# Design review: a nanobody against UPF0102 protein AMJ68_01540

The target was AMJ68_01540, a UPF0102 family protein from Pseudomonadota, and the sequence used may represent a single domain. The binding site comprised one face of a helix, the loop and strand that follow it, a separate tyrosine-bearing loop and the C-terminal tail.

Target sequence: MPAKHLQSGREAEDHARRYLARRGLKLVTRNYRSPYGEIDLIMRERDMLVFVEVRFRQNTEFGLAAETVGPRKQARLRATAEHYLMNTKGASDKPCRFDVVALAGDPTNGSINWYPDAF

Starting nanobody: QVQLVESGGGLVQPGGSLRLSCVDSRSITDIALSNWYRQAPGKERELVAALSSGGDTRYADSVKGRFTISRDNAKNTVYLQMRDLKPEDTAVYYCNLKLWKGFQPNPWGQGTQVTVSS

Folding the sequences together gives this model.
């Protein structure tokens, strides 16, 4: 989990949270863990649960392909989201989606790209 | 099109057993959770059992050890096996599927009545 081990990863996650909050999403929890993996942010847009993967790259010149979440990571995120939905009262009947927030350059002042309903 | 259809309810004595079925005629394939809910008169609908796509299960404390949720993918059917039924289990039982993609929320079906009395 490279981004989870670094101070810049924590900073990028918090920046993504604030970015989404300014756009009307409310924080439900962060760093939700399951036996299958971890979800960086769980947010809420009205009644919609939004599971957020935050990705950070210091070097922005290598293109947007690096923001794609691969099939193995998608499977772990889905399994962890299922775990959340099963173990959280009232969550299993709510609509939900996966978003990706990609940060590049500076984790606190760099560019942000938000990909709603990424997968 | 046809939605989820619950069946298998009925009148049973305390200690009895029933198996509920929920048939999905739409053959939905991107299912995150398969759920059974129940609603007793004058009470809110409550989740009684959930089944993940990977086979993990979760049960309400009031039914743990007595109810078992399962799914037969070949028949597009979710089951709720209920054993050692008690009067407190009297309710209309509903199934519901949570999807990753597609239209949500799914509408509730008519449910199936379970009545436990001597």
């Amino acid at each position: 989990m490279p981004a989870k081990h670094l101070q810049s990863g924590r900073e990028a996650e918090d920046h993504a949270r604030r970015y989404l909050a300014r756009r009307g999403l409310k924080l439900v929890t962060r760093n939700y863990r399951s036996p299958y993996g971890e979800i960086d942010l769980i947010m809420r847009e009205r009644d919609m649960l939004v599971f957020v993967e935050v990705r950070f790259r210091q070097n922005t010149e290598f293109g947007l392909a690096a923001e794609t979440v691969g099939p193995r990571k998608q499977a772990r995120l889905r399994a962890t989201a299922e775990h959340y939905l099963m173990n959280t009262k009232g969550a299993s009947d709510k609509p939900c989606r996966f978003d990706v927030v990609a940060l590049a350059g500076d984790p606190t002042n760099g560019s942000i790209n938000w990909y709603p309903d990424a997968f | 099109q046809v939605q989820l259809v619950e069946s298998g309810g009925g009148l049973v004595q305390p200690g009895g057993s029933l198996r509920l079925s929920c048939v999905d005629s739409r053959s939905i394939t991107d299912i995150a959770l398969s759920n059974w809910y129940r609603q007793a008169p004058g009470k809110e609908r409550e989740l009684v059992a959930a089944l993940s796509s990977g086979g993990d299960t979760r049960y309400a404390d009031s039914v743990k050890g007595r109810f078992t949720i399962s799914r037969d993918n070949a028949k597009n059917t979710v089951y709720l096996q209920m054993r050692d039924l008690k009067p407190e289990d009297t309710a209309v039982y509903y199934c519901n599927l949570k999807l990753w993609k597609g239209f949500q929320p799914n509408p509730w079906g008519q449910g199936t009545q379970v009545t436990v009395s001597s």

Both chains are numbered sequentially, without an antibody numbering scheme. All structures, and every verdict on whether a mutation helped, hurt or left binding unchanged, came from computation rather than measurement.

In the starting model, CDR1 and CDR2 lay against the target helix. Binder Asp30 formed a salt bridge with target Arg78, binder Ser53 hydrogen-bonded to target Glu82, and binder Leu33 rested on target Glu82, Leu85, Met86 and Ser92. In CDR3, Trp100 lay between the target's helix and strand, while Lys101 reached the tail. Each trial mutated the best design so far, called the parent sequence, and was compared with it.

## CDR1 and CDR2 along the target helix

Trial 1 introduced p.Ala32Ile in CDR1, and the predicted effect was strongly negative. The alanine had only grazed target Glu82, and with isoleucine the complex could not be modelled reliably. A bulky, branched side chain may have crowded the helix or disturbed the loop, although no dependable contacts were available to show this. The starting sequence remained the parent.

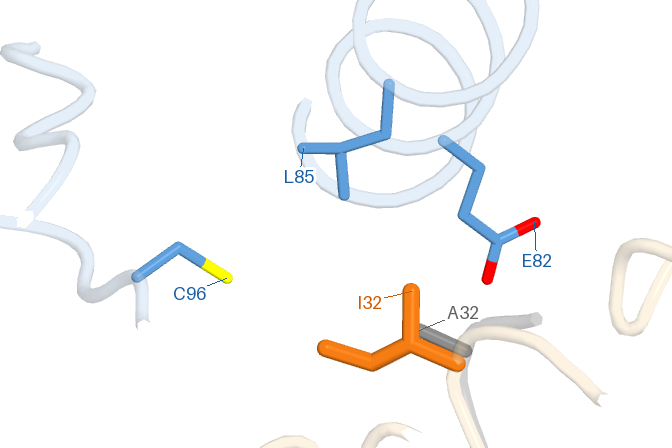
The p.Ala32Ile mutation near target Glu82, Leu85 and Cys96, with the old side chain in gray, the new one in orange and target residues in blue. In every panel, a dashed line is a polar contact in that particular model; the text goes by what most predictions agree on, which may be fewer bonds.

Trial 2 made p.Gly54Leu in CDR2, with a positive predicted effect. Glycine had made only a faint contact with target Glu82, whereas leucine packed against target Tyr36. An aromatic ring is a good partner for an aliphatic side chain, and covering it probably added hydrophobic contact that glycine could not supply. This design became the parent sequence.

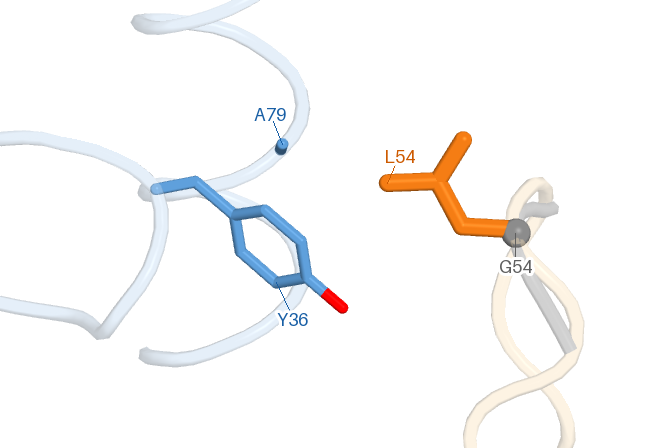
The p.Gly54Leu mutation with target Tyr36 and Ala79.

For p.Leu33Trp in CDR1, trial 3, the predicted effect was negative. Leucine had packed on target Glu82, Leu85 and Met86. Tryptophan hydrogen-bonded to Glu82 and reached Ser92, but no longer lay against Leu85. Some neighbouring contacts appeared, while the hydrogen bonds from binder Asp56 to target Tyr36 and from binder Arg58 to target Asn87 disappeared. The large ring seemed to shift the surrounding interface at a net cost, and Leu33 was kept.

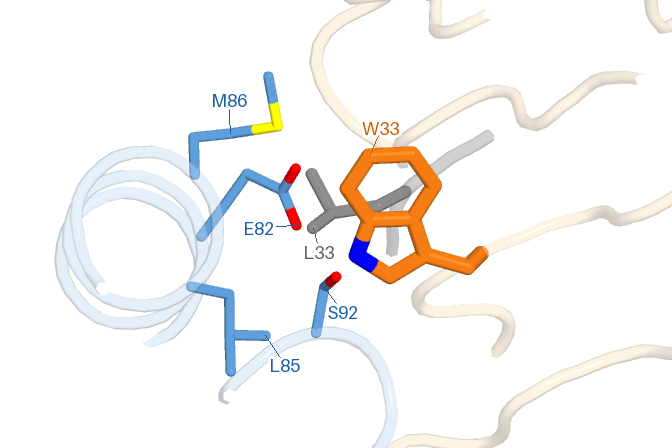
The p.Leu33Trp mutation with target Glu82, Leu85, Met86 and Ser92.

Trial 4 combined p.Leu33Tyr with p.Gly102Ser in CDR3, and the predicted effect was sharply negative. In the parent, Leu33 sat on the helix and Gly102 lightly brushed target Pro95 and Cys96, but the mutant had no trustworthy binding arrangement. Poor accommodation of a ring at position 33 would agree with trial 3, though the serine could also have contributed. Neither mutation was retained.

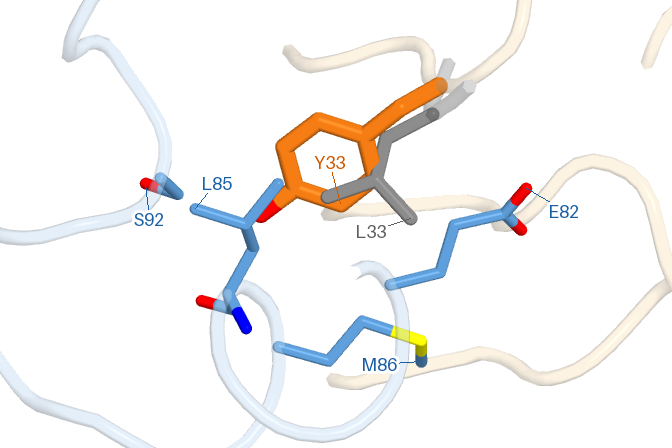
The p.Leu33Tyr mutation with target Glu82, Leu85, Met86 and Ser92.

## The CDR3 loop and the edge of CDR1

Trial 5 paired p.Ala32Gly with p.Gly102Phe, and the predicted effect was neutral. Glycine at position 32 skimmed target Glu82 much as alanine had. Phe102 gave up the faint contact with target Pro95 and Cys96 and found no stable replacement. A hydrophobic ring presumably offers little when it has no surface to cover. The parent sequence was unchanged.

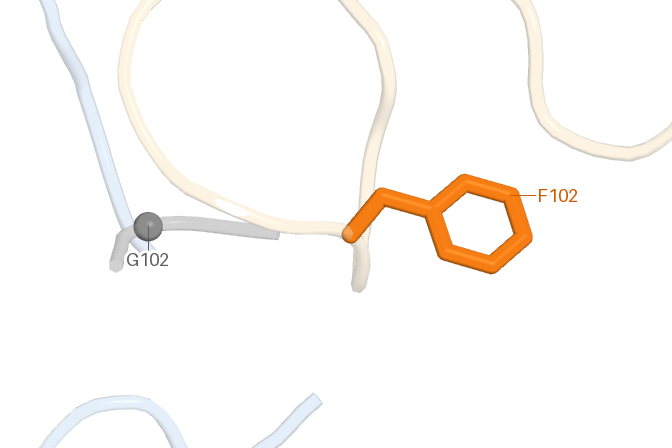
The p.Gly102Phe mutation, with the old binder superimposed on the new pose and no target residue near enough to draw.

In trial 6, p.Trp100Tyr and p.Gly102Leu together had a negative predicted effect. Trp100 had packed against target Arg78, Ala81, Glu82, Cys96 and Phe98. Tyrosine hydrogen-bonded to Glu82 and the Arg78 backbone and still touched Phe98, but lost Ala81 and Cys96. Leu102 made no lasting contact, while binder Ala32 settled against target Glu82. The smaller ring may have filled the space between helix and strand less well, although this trial alone could not separate the mutations. Both were dropped.

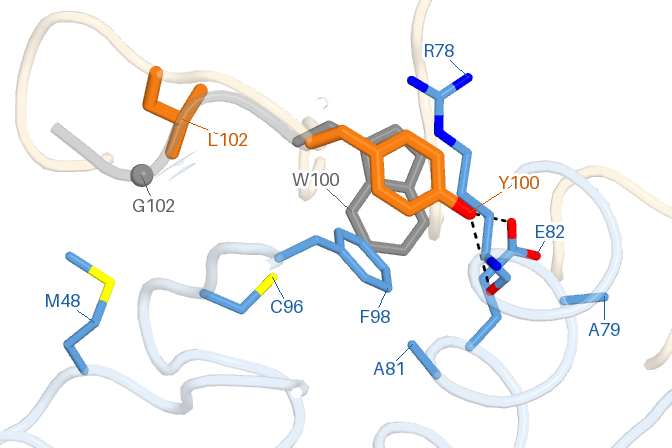
The p.Trp100Tyr and p.Gly102Leu mutations, with target residues including Arg78, Ala81, Glu82, Cys96 and Phe98.

Trial 7 tested p.Ala32Asp, whose predicted effect was negative. The substitution put a carboxylate close to that of target Glu82, where the alanine had been uncharged. Repulsion was the likely cost, and a new contact between binder Trp100 and target Phe51 did not make up for it. Together with the isoleucine and glycine results, this suggested that position 32 suited a small, neutral residue. Alanine stayed.

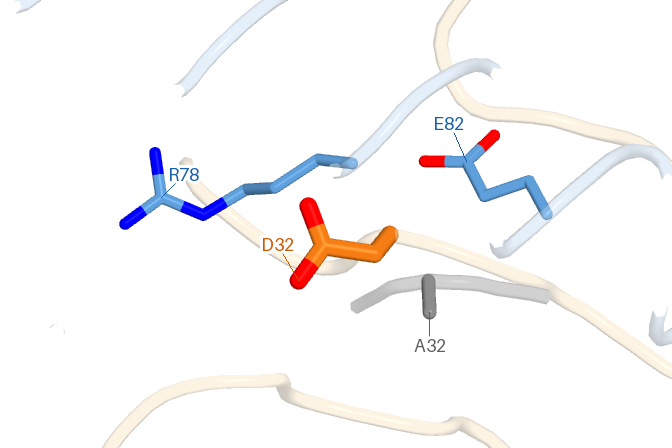
The p.Ala32Asp mutation with target Arg78 and Glu82.

Trial 8 made p.Gly102Leu alone, with an essentially neutral predicted effect. Leucine again had no consistent target contact, and binder Ala32 again packed on target Glu82. The mutation was not adopted, but it clarified trial 6: since Leu102 was tolerated in the same parent, the loss there pointed to the replacement of Trp100. Tyrosine's added hydrogen bonds had apparently not matched tryptophan's broader packing.

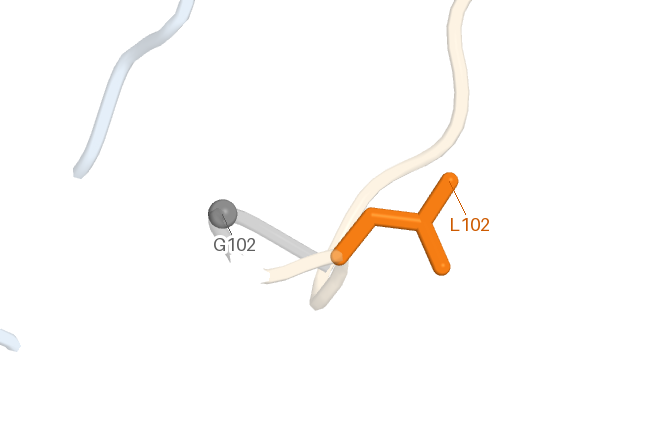
The p.Gly102Leu mutation, with the old binder overlaid on the new pose and no target residue within drawing range.

## Around target Glu82 and Met86

Trial 9 introduced p.Ser52Thr in CDR2, and the predicted effect was positive. Serine had packed on target Glu82, and threonine kept that contact while extending to Met86. Binder Trp100 also gained contact with target Leu85. Threonine retains the hydroxyl and adds a methyl group, which plausibly filled a small gap beside the methionine. The mutation entered the parent sequence, joining Leu54.

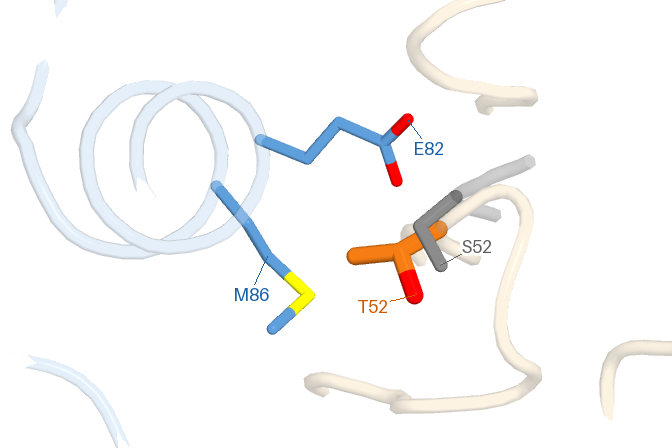
The p.Ser52Thr mutation with target Glu82 and Met86.

The predicted effect of trial 10, p.Leu33Val with p.Arg58His in CDR2, was negative. Leu33 had been seated on target Leu85 and Met86, which the shorter valine only just reached. His58 still packed on Met86 but lacked arginine's hydrogen bond to the target Asn87 backbone. Either loss could have mattered, and the parent was kept.

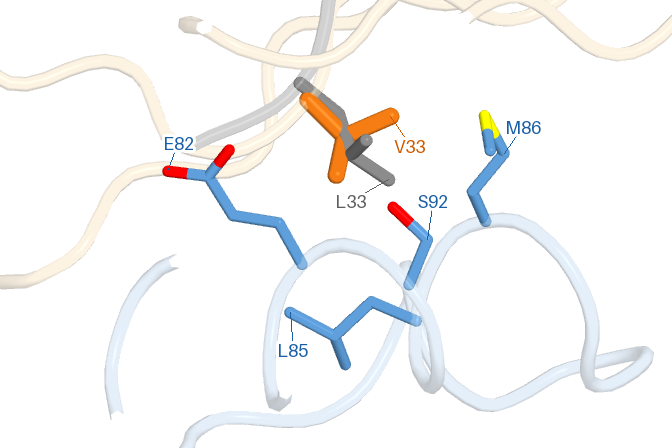
The p.Leu33Val mutation with target Glu82, Leu85, Met86 and Ser92.

Trial 11 brought together p.Leu33Lys and p.Ser53Asp, for a strongly negative predicted effect. No credible complex emerged. In the parent, Leu33 covered the hydrophobic target pair Leu85 and Met86, and Ser53 hydrogen-bonded to target Glu82 through both backbone and side chain. Lysine would bring a charge to a nonpolar patch, and aspartate would replace a hydrogen-bond donor with a group that repels glutamate. Both explanations were plausible, and the pair was discarded.

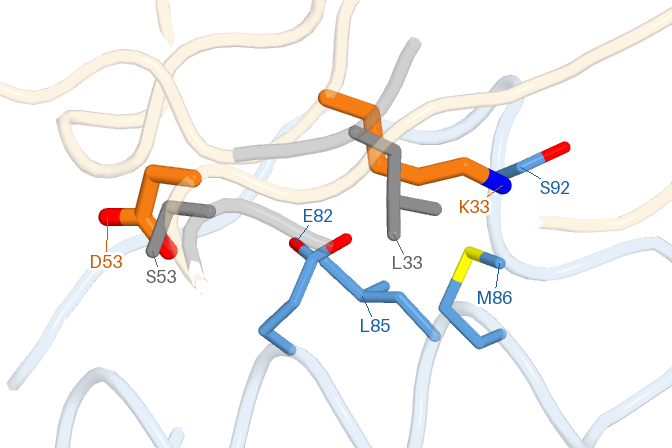
The p.Leu33Lys and p.Ser53Asp mutations with target Glu82, Leu85, Met86 and Ser92.

With p.Arg58Leu in trial 12, the predicted effect was neutral. Leucine preserved the packing on target Met86 and gave up the hydrogen bond to the Asn87 backbone. That bond therefore seemed dispensable, making the valine the likelier problem in trial 10, although histidine was never tested alone. Arg58 remained in the parent sequence.

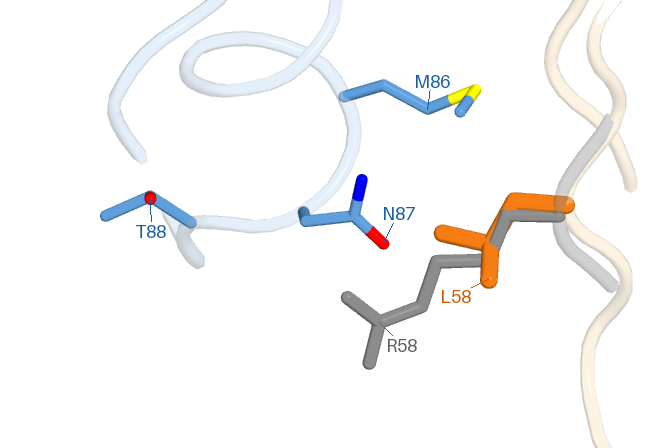
The p.Arg58Leu mutation with target Met86, Asn87 and Thr88.

## The target loop beyond the helix

Trial 13 changed adjacent CDR3 residues, p.Lys98Val and p.Leu99Ile, and the predicted effect was positive. Lys98 had packed on target Leu85 and Ser92 and hydrogen-bonded to the Lys94 backbone, whereas valine packed on target Asp93. Ile99 lightly touched target Cys96, where leucine had made no regular contact.

Around them, binder Asn35 and Tyr37 gained hydrogen bonds to target Ser92, and binder Leu33 packed against it. Binder Trp100 lost contact with target Glu82 and Leu85, and binder Asp56 stopped packing on target Tyr36. Removing the long lysine may have let the target loop settle closer to the nanobody, but the benefit could be assigned only to the pair. Both mutations were carried forward.

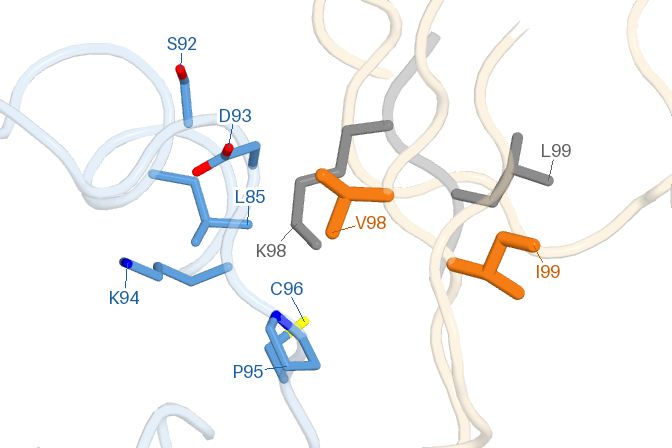
The p.Lys98Val and p.Leu99Ile mutations with target Leu85 and the stretch from Ser92 to Cys96.

Trial 14 combined the reversion p.Ile99Leu with p.Asn106Tyr in CDR3, and the predicted effect was heavily negative. Asn106 had hydrogen-bonded to the backbone of target Asp93 and Lys94, while tyrosine made no persistent contact. Binder Tyr37 and Val98 also stopped packing on Asp93. Binder Leu99 and Lys101 gained backbone hydrogen bonds with target Cys96, but these did not compensate. Losing the compact amide may have loosened the hold on the loop, though the reversion could have shared responsibility. The parent sequence stood.

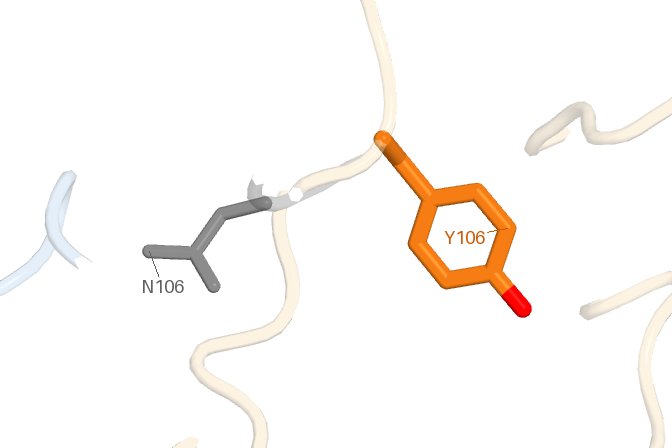
The p.Asn106Tyr mutation, with the old binder laid over the new pose and no target residue close enough to show.

A large negative effect was predicted for trial 15, which joined p.Leu33Phe and p.Asn106Arg. Phenylalanine kept leucine's contacts with target Leu85, Met86 and Ser92 and added Glu82. Arginine lost the asparagine's backbone hydrogen bonds and found no steady partner. As in trial 14, binder Val98 left target Asp93 and binder Ala50 left target Met86, while other CDR3 residues gained contacts. The shared pattern suggested that Asn106 mattered, but an aromatic residue at position 33 was also suspect. Neither mutation was kept.

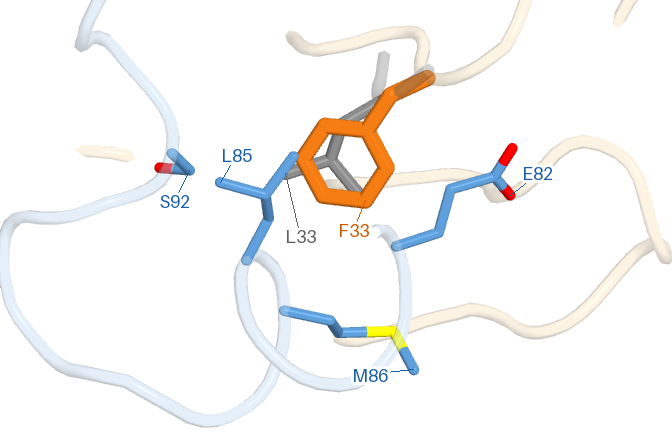
The p.Leu33Phe mutation with target Glu82, Leu85, Met86 and Ser92.

## The CDR2 face and the target's tail

Trial 16 made p.Ala50Ser in CDR2, and its predicted effect was neutral. Serine packed on target Met86 as alanine had. Nearby, binder Arg58 exchanged a hydrogen bond to the Met86 backbone for one to target Asn87. Either small side chain appeared to fit, and the parent kept its alanine.

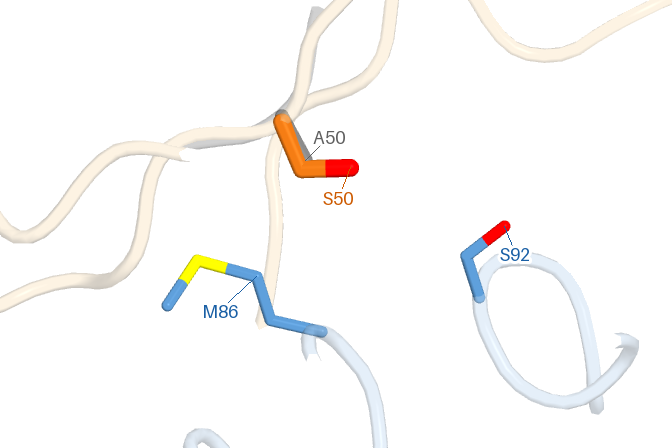
The p.Ala50Ser mutation with target Met86 and Ser92.

In trial 17, p.Asp56Tyr in CDR2 had a negative predicted effect. Aspartate had hydrogen-bonded to target Tyr36 and packed on Met86. The new tyrosine rested against Tyr36 but preserved neither interaction. With binder Leu54 already covering that ring, a short hydrogen-bond acceptor was probably more useful here than further bulk. Asp56 was retained.

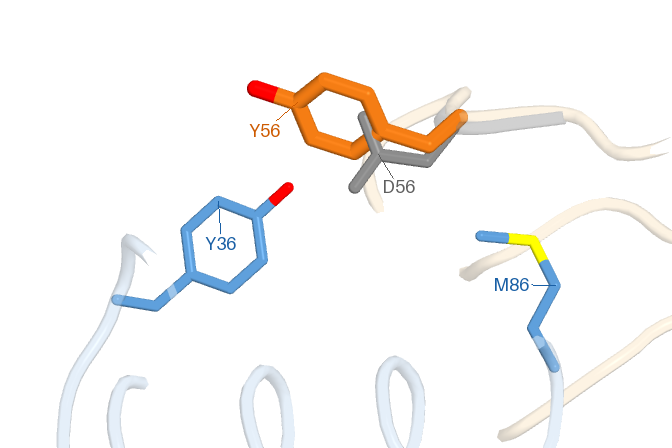
The p.Asp56Tyr mutation with target Tyr36 and Met86.

Trial 18 paired p.Ile99Met with p.Lys101Glu, and the predicted effect was negative. Methionine brushed target Cys96 just as isoleucine had. Lys101 had lain against target Asp117, whereas glutamate made no stable contact, and binder Trp100 lost its packing on target Arg97. Charge reversal beside the acidic tail was a reasonable explanation, although the methionine's part was not isolated. The parent sequence was left as it was.

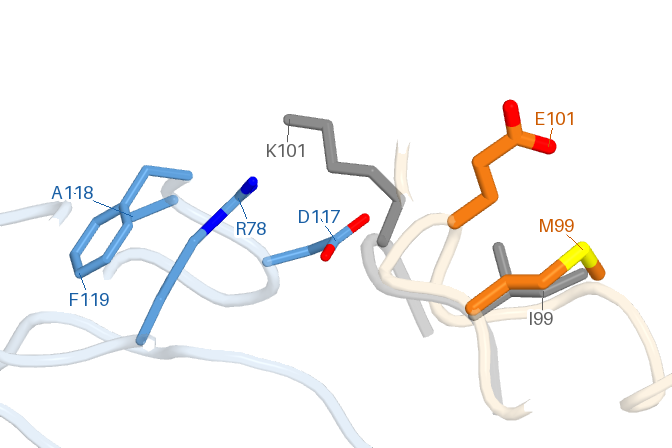
The p.Lys101Glu and p.Ile99Met mutations with target Arg78, Asp117, Ala118 and Phe119.

## What the target asks of a binder

The best design overall came from trial 13 and carried p.Ser52Thr, p.Gly54Leu, p.Lys98Val and p.Leu99Ile. Its predicted improvement over the starting nanobody was large, and its interface was modelled with confidence.

Final nanobody: QVQLVESGGGLVQPGGSLRLSCVDSRSITDIALSNWYRQAPGKERELVAALTSLGDTRYADSVKGRFTISRDNAKNTVYLQMRDLKPEDTAVYYCNLVIWKGFQPNPWGQGTQVTVSS

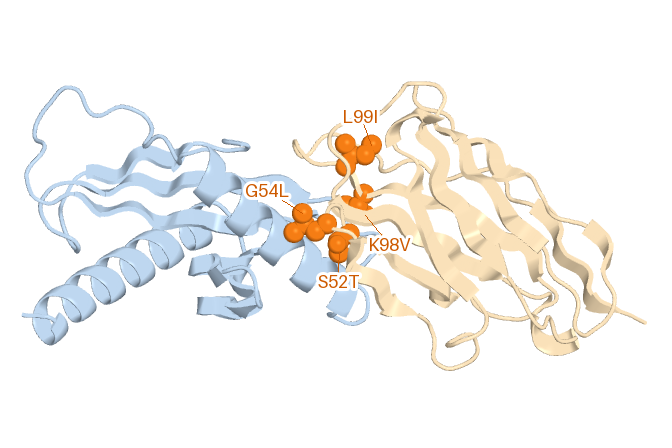
The whole final complex, with the target in pale blue, the binder in pale orange and side chains that differ from the start as orange spheres.

Along the helix, the predictions favored a medium-sized aliphatic residue, binder Leu33, over target Leu85 and Met86. They favored Thr52 beside target Glu82 and Met86, and were consistent with keeping the hydrogen-bond donor Ser53 at Glu82. Target Tyr36 was best served by hydrophobic packing from binder Leu54 and a hydrogen bond from binder Asp56. The salt bridge from binder Asp30 to target Arg78 was present in both the starting and final models but was never tested.

In CDR3, the predictions favored the broad ring of Trp100 between the target's helix and strand, and Val98 with Ile99 as a pair. Less directly, they supported Asn106 against the backbone of target Asp93 and Lys94, and a positive residue at binder position 101 near target Asp117. Binder Asn35 and Tyr37 held target Ser92 through hydrogen bonds. Positions 50, 58 and 102 tolerated some substitutions without predicted gain.

The predictions argued against bulk at binder positions 32 and 56, and against acidic side chains facing target Glu82 or Asp117. Every design that replaced Leu33 or Asn106 also fared worse, though most carried a second mutation. Overall, they favored modest aliphatic changes that fitted the target surface while preserving the hydrogen bonds to Tyr36, Glu82 and the loop beyond the helix.